Designing a nanobody against Cys-tRNA(Pro)/Cys-tRNA(Cys) deacylase

The target is Cys-tRNA(Pro)/Cys-tRNA(Cys) deacylase from Bacillales: MMKTNAMRLLEQHQVEYQILTFTYDETDLEAAQAAKEVGLPPSRVFKTLVLNGDKTGIVLASLPADCDLNLKALARASGNKKVELLPVKEIPKVTGYVREGVSPVGMKKNYPFYIDHRVTKEEKVAVSGGKRGVLMMLGSRDLIKITNAVLADLCHTDRTRS

Starting nanobody, numbered sequentially rather than by an antibody scheme: DVQLVESGGGLVQAGGSLRLSCAASGFTFSDYRMYWGRQAPGKGREWVSFINQDGDITAYASSVKGRFTISRDNAKNTLYLQMNNLKPEDTALYYCAKVSPGPGRPRISWGQGTQVTVSS

Co-folded model of the target and the binder:
């Protein structure tokens, strides 16, 4: 398998990780489906979203696959009045990844990065490996350290997935 | 000037309890999420607990869940960490922290720390 920027960065810092591969349906590219395909609870798979904040510019948010991003909570945590999802066509230019493979590891620039505190409930979590159909399982402490993530509460508290 | 002053550390036997305090000044305390972190000898700093602005959302590292309770009193500008059933591996310098957002990497302001030593 060809190594991505995310994999190369982990190896450069001697961070252990496991590659998980899965088949994907082009019509269902959500992180919760990826969790199902690799046999993980969606709470252990973290999706990464790219947003634009009105005061601070690009902001990254990672949160469990089974929760929805609370935009007001992220705006407050990141020092913005408003944040909004980056248009999909802009994602490769900003991140160096395609929309279906945005990894929190190995970004083009050192953007502010907020991760939902539920990451600490698990010893290991899965994030995108930087390409379609690939996840990386790694230690949650290692993830926080290598990304310089700031813990925050990013999930809607009164929403459930059906 | 942002100031964070921790207190309440000390020597305690395993199984014992301590309550840490962090007095905050130089900023509007109630506007910020607050954190406890710790650093054991020869190890890097690790986070321990997090509390949101209103105190109704908290989180804990798995190593302390069920034993530690974070709380805050916004009227007194004070953050607390109640530590029960202490273990020798909890021995560390404990810090409170405030995160200031901005473009690029957010800035973290740490206090000076208070030592907790748990004897077996």
């Amino acid at each position: 398998m060809m190594k991505t920027n995310a994999m190369r960065l982990l190896e450069q810092h001697q961070v252990e990780y496991q590659i998980l591969t899965f088949t994907y349906d082009e019509t269902d590219l959500e992180a919760a489906q990826a969790a199902k395909e690799v046999g993980l609870p969606p709470s252990r798979v973290f999706k990464t979203l790219v947003l634009n904040g009105d005061k601070t510019g690009i902001v990254l948010a990672s949160l469990p696959a089974d929760c929805d991003l609370n935009l007001k909570a992220l705006a407050r945590a990141s020092g913005n009045k408003k944040v909004e999802l980056l248009p999909v066509k802009e994602i490769p230019k900003v991140t160096g990844y395609v929309r279906e493979g945005v990894s929190p590891v190995g970004m083009k620039k050192n953007y502010p990065f907020y991760i939902d505190h539920r990451v600490t409930k698990e010893e290991k979590v899965a994030v995108s490996g930087g390409k379609r159909g690939v996840l990386m399982m790694l230690g949650s402490r290692d993830l926080i350290k290598i990304t310089n993530a700031v813990l925050a509460d990013l999930c809607h508290t009164d929403r459930t997935r059906s | 000037d942002v100031q964070l002053v921790e207190s309440g550390g000390g020597l305690v036997q395993a199984g014992g309890s301590l309550r840490l305090s962090c007095a905050a000044s130089g900023f509007t305390f109630s506007d910020y999420r607050m954190y406890w972190g710790r650093q054991a000898p020869g190890k890097g700093r690790e986070w321990v607990s997090f509390i949101n602005q209103d105190g109704d959302i908290t989180a804990y590292a798995s190593s302390v869940k069920g034993r530690f309770t974070i709380s805050r009193d916004n009227a007194k500008n004070t953050l607390y960490l109640q530590m029960n059933n202490l273990k020798p591996e909890d021995t560390a310098l404990y810090y409170c922290a405030k995160v200031s957002p901005g473009p690029g990497r957010p800035r973290i302001s740490w206090g000076q720390g208070t030592q907790v030593t748990v004897s077996s």

All structures and outcomes here are computed predictions, and none has been tested by experiment.

1. Does R105K, in CDR3, make this nanobody a better binder? Prediction: No, a worse one. Binder Arg105 rests against Asn148 in a target loop, and with lysine there the nanobody has no reliable placement. The replacement keeps the positive charge, which suggests that arginine's broad, flat guanidinium group offers something charge alone cannot.

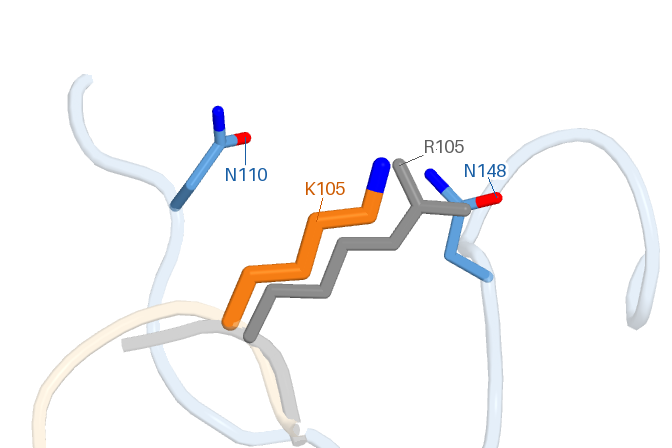
R105K near target Asn110 and Asn148, with the old side chain in gray, the new one in orange and target residues in blue. In every panel, a dashed line is a polar contact in that particular model; the discussion ignores those that don't recur across predictions.

2. Does F50W, in CDR2, tend to improve or spoil binding? Prediction: It tends to spoil it. Binder Phe50 lies against His117 on a target helix and Ala152 on a target strand. With tryptophan, the way the proteins meet becomes uncertain. The larger double ring may not fit a space that suits phenylalanine.

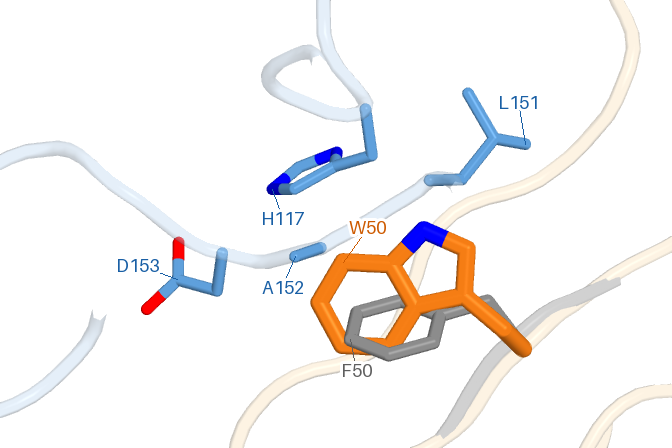
F50W laid onto the parent's pose, with target His117, Leu151, Ala152 and Asp153.

3. How does G104S, in CDR3, compare with the parent sequence, the best design so far? Prediction: It probably underperforms the parent. Binder Gly104 only grazes target Asn110 and Pro112, yet the serine variant cannot be placed with confidence. Glycine allows backbone angles that other residues resist, so its value may lie in letting the loop turn.

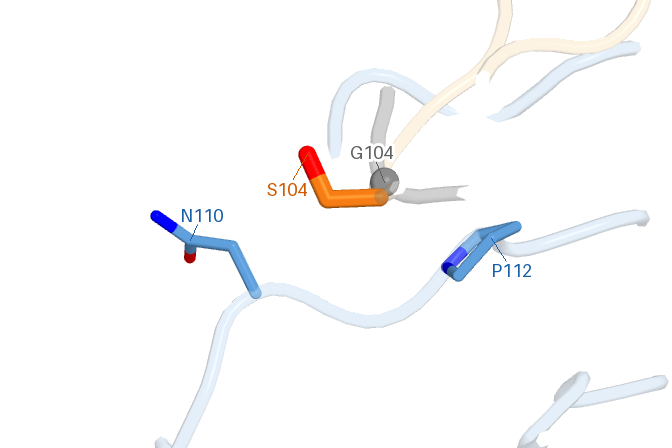
G104S beside target Asn110 and Pro112.

4. Does R105G make the nanobody a better binder? Prediction: No, a worse one. Glycine removes the CDR3 side chain that leans on target Asn148, and no dependable arrangement of the complex emerges. Both the missing side chain and a looser loop could contribute. Together with the lysine variant, this points to a preference for arginine itself.

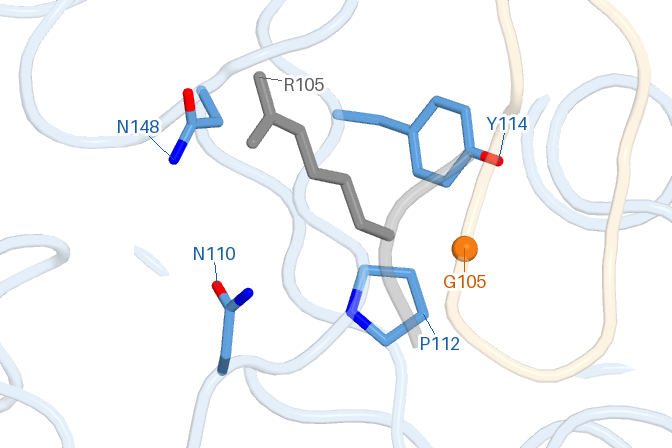
R105G overlaid on the parent's pose, with target Asn110, Pro112, Tyr114 and Asn148.

5. Is P103V, in CDR3, likely to improve or spoil binding? Prediction: It is likely to spoil it. Binder Pro103 sits against Thr56 in a target loop, whereas the valine variant's position on the target is unclear. Valine is also small and nonpolar, but it lacks the ring that restrains proline's backbone, and that restraint may help shape CDR3.

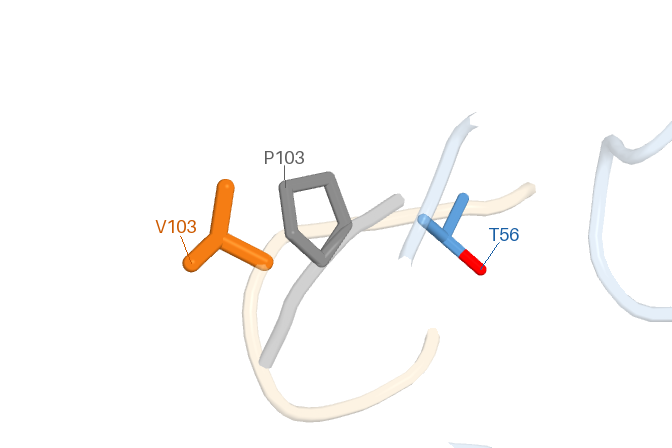
P103V laid onto the parent's pose, with target Thr56.

6. How does T58K, in CDR2, fare against the parent sequence? Prediction: It probably outperforms the parent. Binder Thr58 only brushes target His117, and Lys58 makes no lasting contact with the target. Elsewhere in CDR2, binder Asp54 gains a salt bridge to target Arg76. The benefit may therefore be indirect, perhaps through a shift in the loop, since contacts at position 58 do not explain it. T58K is carried forward.

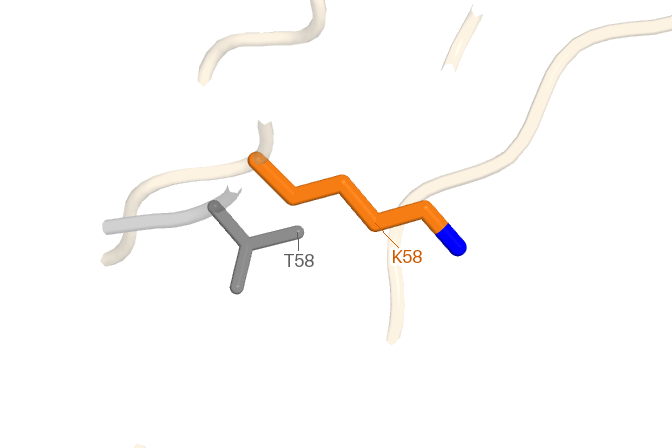
T58K, with no target residue close enough to be drawn.

7. Does R33M, in CDR1, make this a better binder? Prediction: Yes, it does. In the current parent, binder Arg33 touches Ala77 on a target helix and hydrogen bonds to the backbone of target Leu151. Met33 keeps the alanine contact and gives up the hydrogen bond. A flexible, uncharged side chain plausibly suits this nonpolar patch because it avoids the cost of partly burying a charge. R33M joins T58K in the parent sequence.

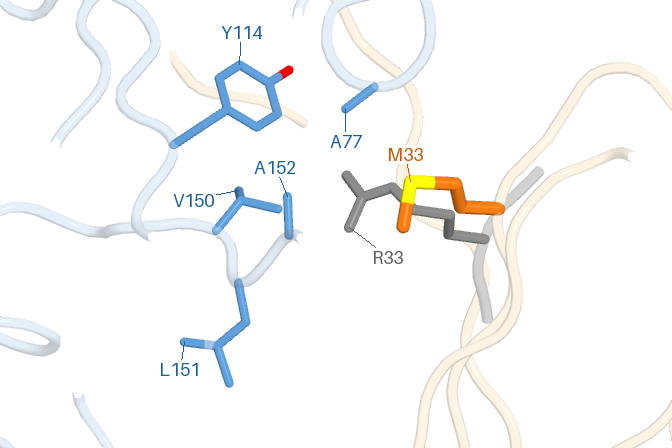
R33M among target Ala77, Tyr114, Val150, Leu151 and Ala152.

8. Does G102Y, in CDR3, tend to help or harm binding? Prediction: It tends to harm it severely. Binder Gly102 makes only glancing contact with target Thr56 and Pro112, and the tyrosine variant finds no convincing fit. A bulky ring may crowd these target loops or distort the turn in CDR3. As at position 104, a glycine with little contact does not necessarily mark room to grow.

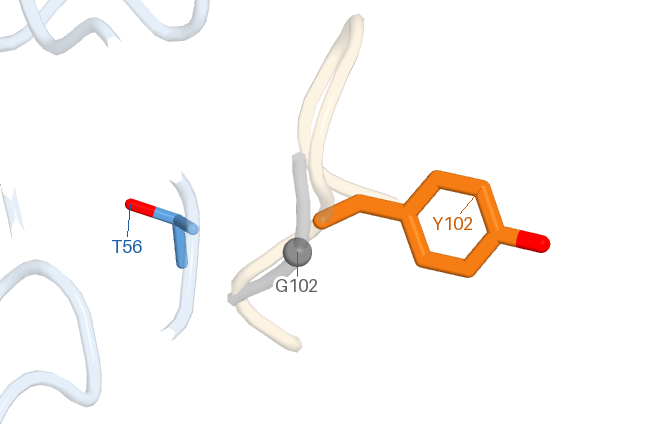
G102Y beside target Thr56.

9. How does Q53Y, in CDR2, compare with the parent sequence? Prediction: It probably outperforms the parent by a wide margin. Binder Gln53 lies against target Arg76, on a helix, and hydrogen bonds to its backbone. Tyr53 keeps the packing without that bond, and its aromatic face may be a better partner for the long, charged arginine. Elsewhere, binder Glu46 regains a salt bridge to target Arg141 seen in the starting design, and binder Ala59 settles against target Thr120, so better overall seating may contribute. Q53Y is kept along with T58K and R33M.

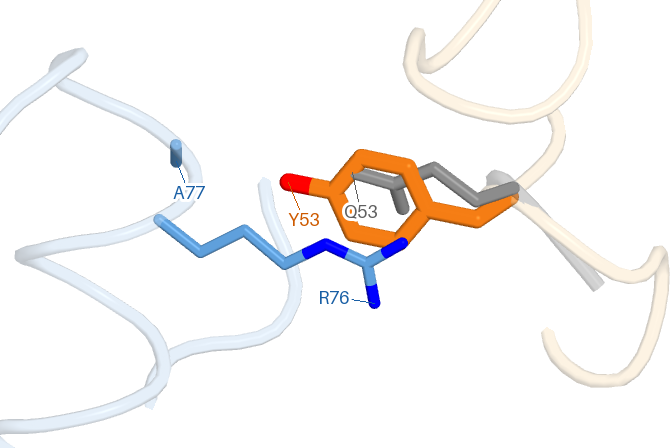
Q53Y with target Arg76 and Ala77, the earlier binder laid onto the variant's pose.

10. Does Y35W, in CDR1, make the nanobody a better binder? Prediction: No, a far worse one. Binder Tyr35 hydrogen bonds to the backbone of Leu151 in a target strand. Trp35 presses against target Val150 instead, and binder Met33 loses its contact with target Ala77. Tryptophan lacks tyrosine's hydroxyl, and its bulk may also disturb the neighboring packing.

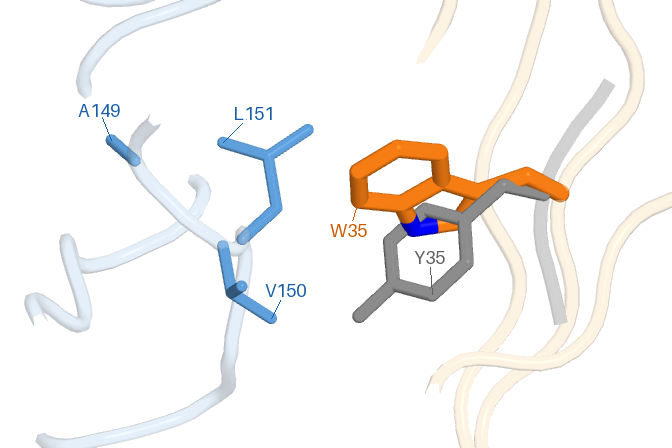
Y35W beside target Ala149, Val150 and Leu151.

11. Does Y53H, in CDR2, tend to improve or spoil binding? Prediction: It tends to spoil it. Binder His53 still meets target Arg76, but the surrounding contacts rearrange. Binder Phe50 gains target Asp153, and binder Asp54 forms a salt bridge with target Arg76. Binder Ala59 moves from target Thr120 to His117, which binder Ile57 no longer touches. The smaller, more polar ring may cover the arginine less well than tyrosine does, and the added salt bridge evidently does not compensate.

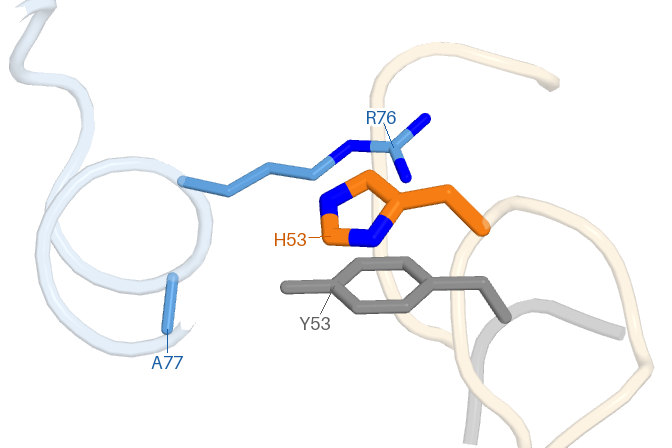
Y53H beside target Arg76 and Ala77.

12. How does P106Y, in CDR3, measure up to the parent sequence? Prediction: It probably falls far short. Like binder Pro106, Tyr106 contacts target Pro112 and Val150, and it adds a hydrogen bond to the backbone of target Asn148. However, binder Pro103 comes away from target Thr56. Replacing the rigid proline may reshape CDR3 at a cost well above the value of the new bond.

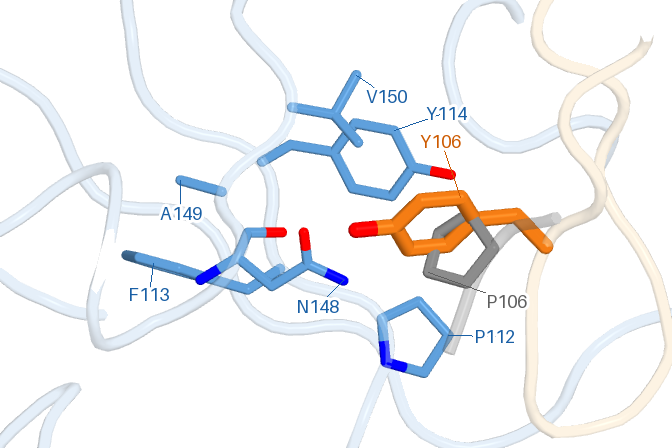
P106Y with nearby target residues, including Pro112, Tyr114, Asn148 and Val150.

13. Does F50H, in CDR2, make this a better binder? Prediction: No, a much worse one. In the current parent, binder Phe50 nestles against target His117, Leu151 and Ala152. Histidine leaves the docking in doubt, perhaps because it is too small and polar for this largely nonpolar site. Since tryptophan also fares worse, the position seems to favor both the size and the hydrophobicity of phenylalanine.

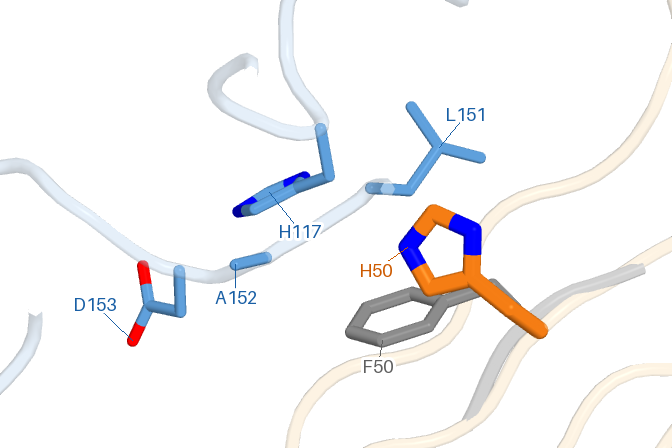
F50H overlaid on the parent's pose, with target His117, Leu151, Ala152 and Asp153.

14. Is R105Y, in CDR3, likely to help or harm binding? Prediction: It is likely to harm it. Binder Arg105 now hydrogen bonds to target Asn110 while lying against target Asn148. Tyr105 both bonds to and rests on Asn110, but loses Asn148. Arginine's long, flexible chain may be better at engaging both target loops than a stiff ring is.

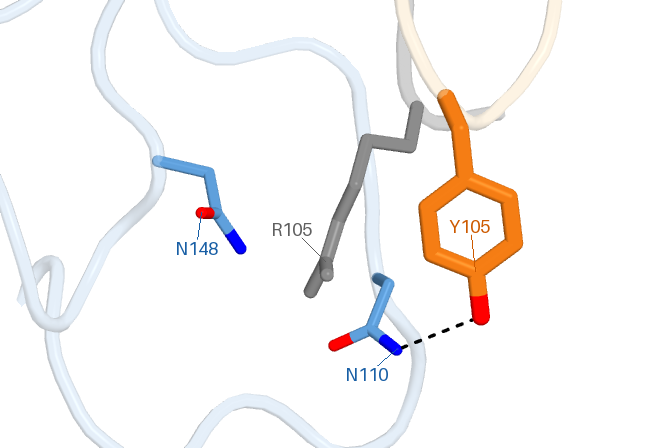
R105Y near target Asn110 and Asn148.

15. How does R105K compare with the parent sequence now that it carries T58K, R33M and Q53Y? Prediction: It probably underperforms the parent. This time binder Lys105 has a defined position against target Asn148, but it lacks arginine's hydrogen bond to target Asn110. Binder Ala59 also loses touch with target Thr120. Lysine and tyrosine each preserve a different part of arginine's role, which may be why neither matches it.

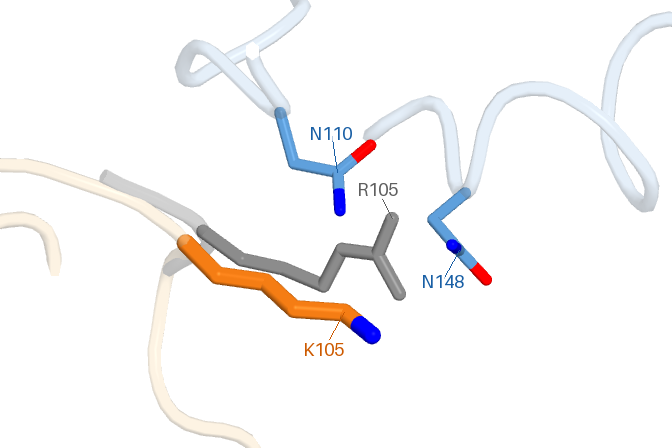
R105K near target Asn110 and Asn148.

The best design overall is variant 9, which combines R33M, Q53Y and T58K. It has a confidently modelled interface and is predicted to be a far better binder than the starting nanobody.

Final sequence: DVQLVESGGGLVQAGGSLRLSCAASGFTFSDYMMYWGRQAPGKGREWVSFINYDGDIKAYASSVKGRFTISRDNAKNTLYLQMNNLKPEDTALYYCAKVSPGPGRPRISWGQGTQVTVSS

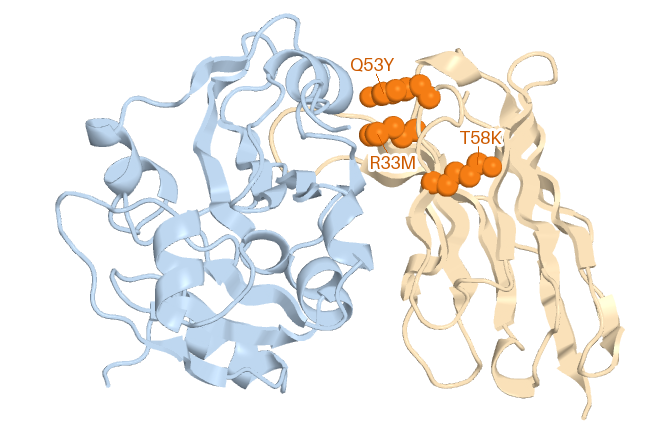
The whole final complex, with the target in pale blue, the binder in pale orange and the side chains that differ from the start as orange spheres.

What does this target want from a binder? The predictions favor closely fitted, mostly nonpolar packing around the target strand from Val150 to Ala152 and the neighboring helices. On the binder, that means phenylalanine at 50 against target His117, Leu151 and Ala152, methionine at 33 against target Ala77 and Ala152, and tyrosine at 35 to bond with the backbone of target Leu151. Against target Arg76, they prefer tyrosine at 53 to glutamine or histidine. Lysine at 58 is also favored, although it has no steady contact.

Along the target's loops, the predictions favor the original CDR3: prolines at 103 and 106 for packing and probably shape, glycines at 102 and 104, and arginine at 105 to reach both target Asn110 and Asn148. Binder Trp47, Ile57, Ala59, Val99 and Pro101 add packing, while framework Glu46 pairs with target Arg141 and framework Lys65 bonds to the backbone of target Thr120, though no variant tests these positions.

The predictions argue against tryptophan at binder position 35 or 50, histidine at 50, exchanging Arg105 even for lysine, and disturbing the glycines and prolines tested in CDR3. They also caution against judging a replacement by a new hydrogen bond or salt bridge alone, since the fit of the whole interface appears to matter more.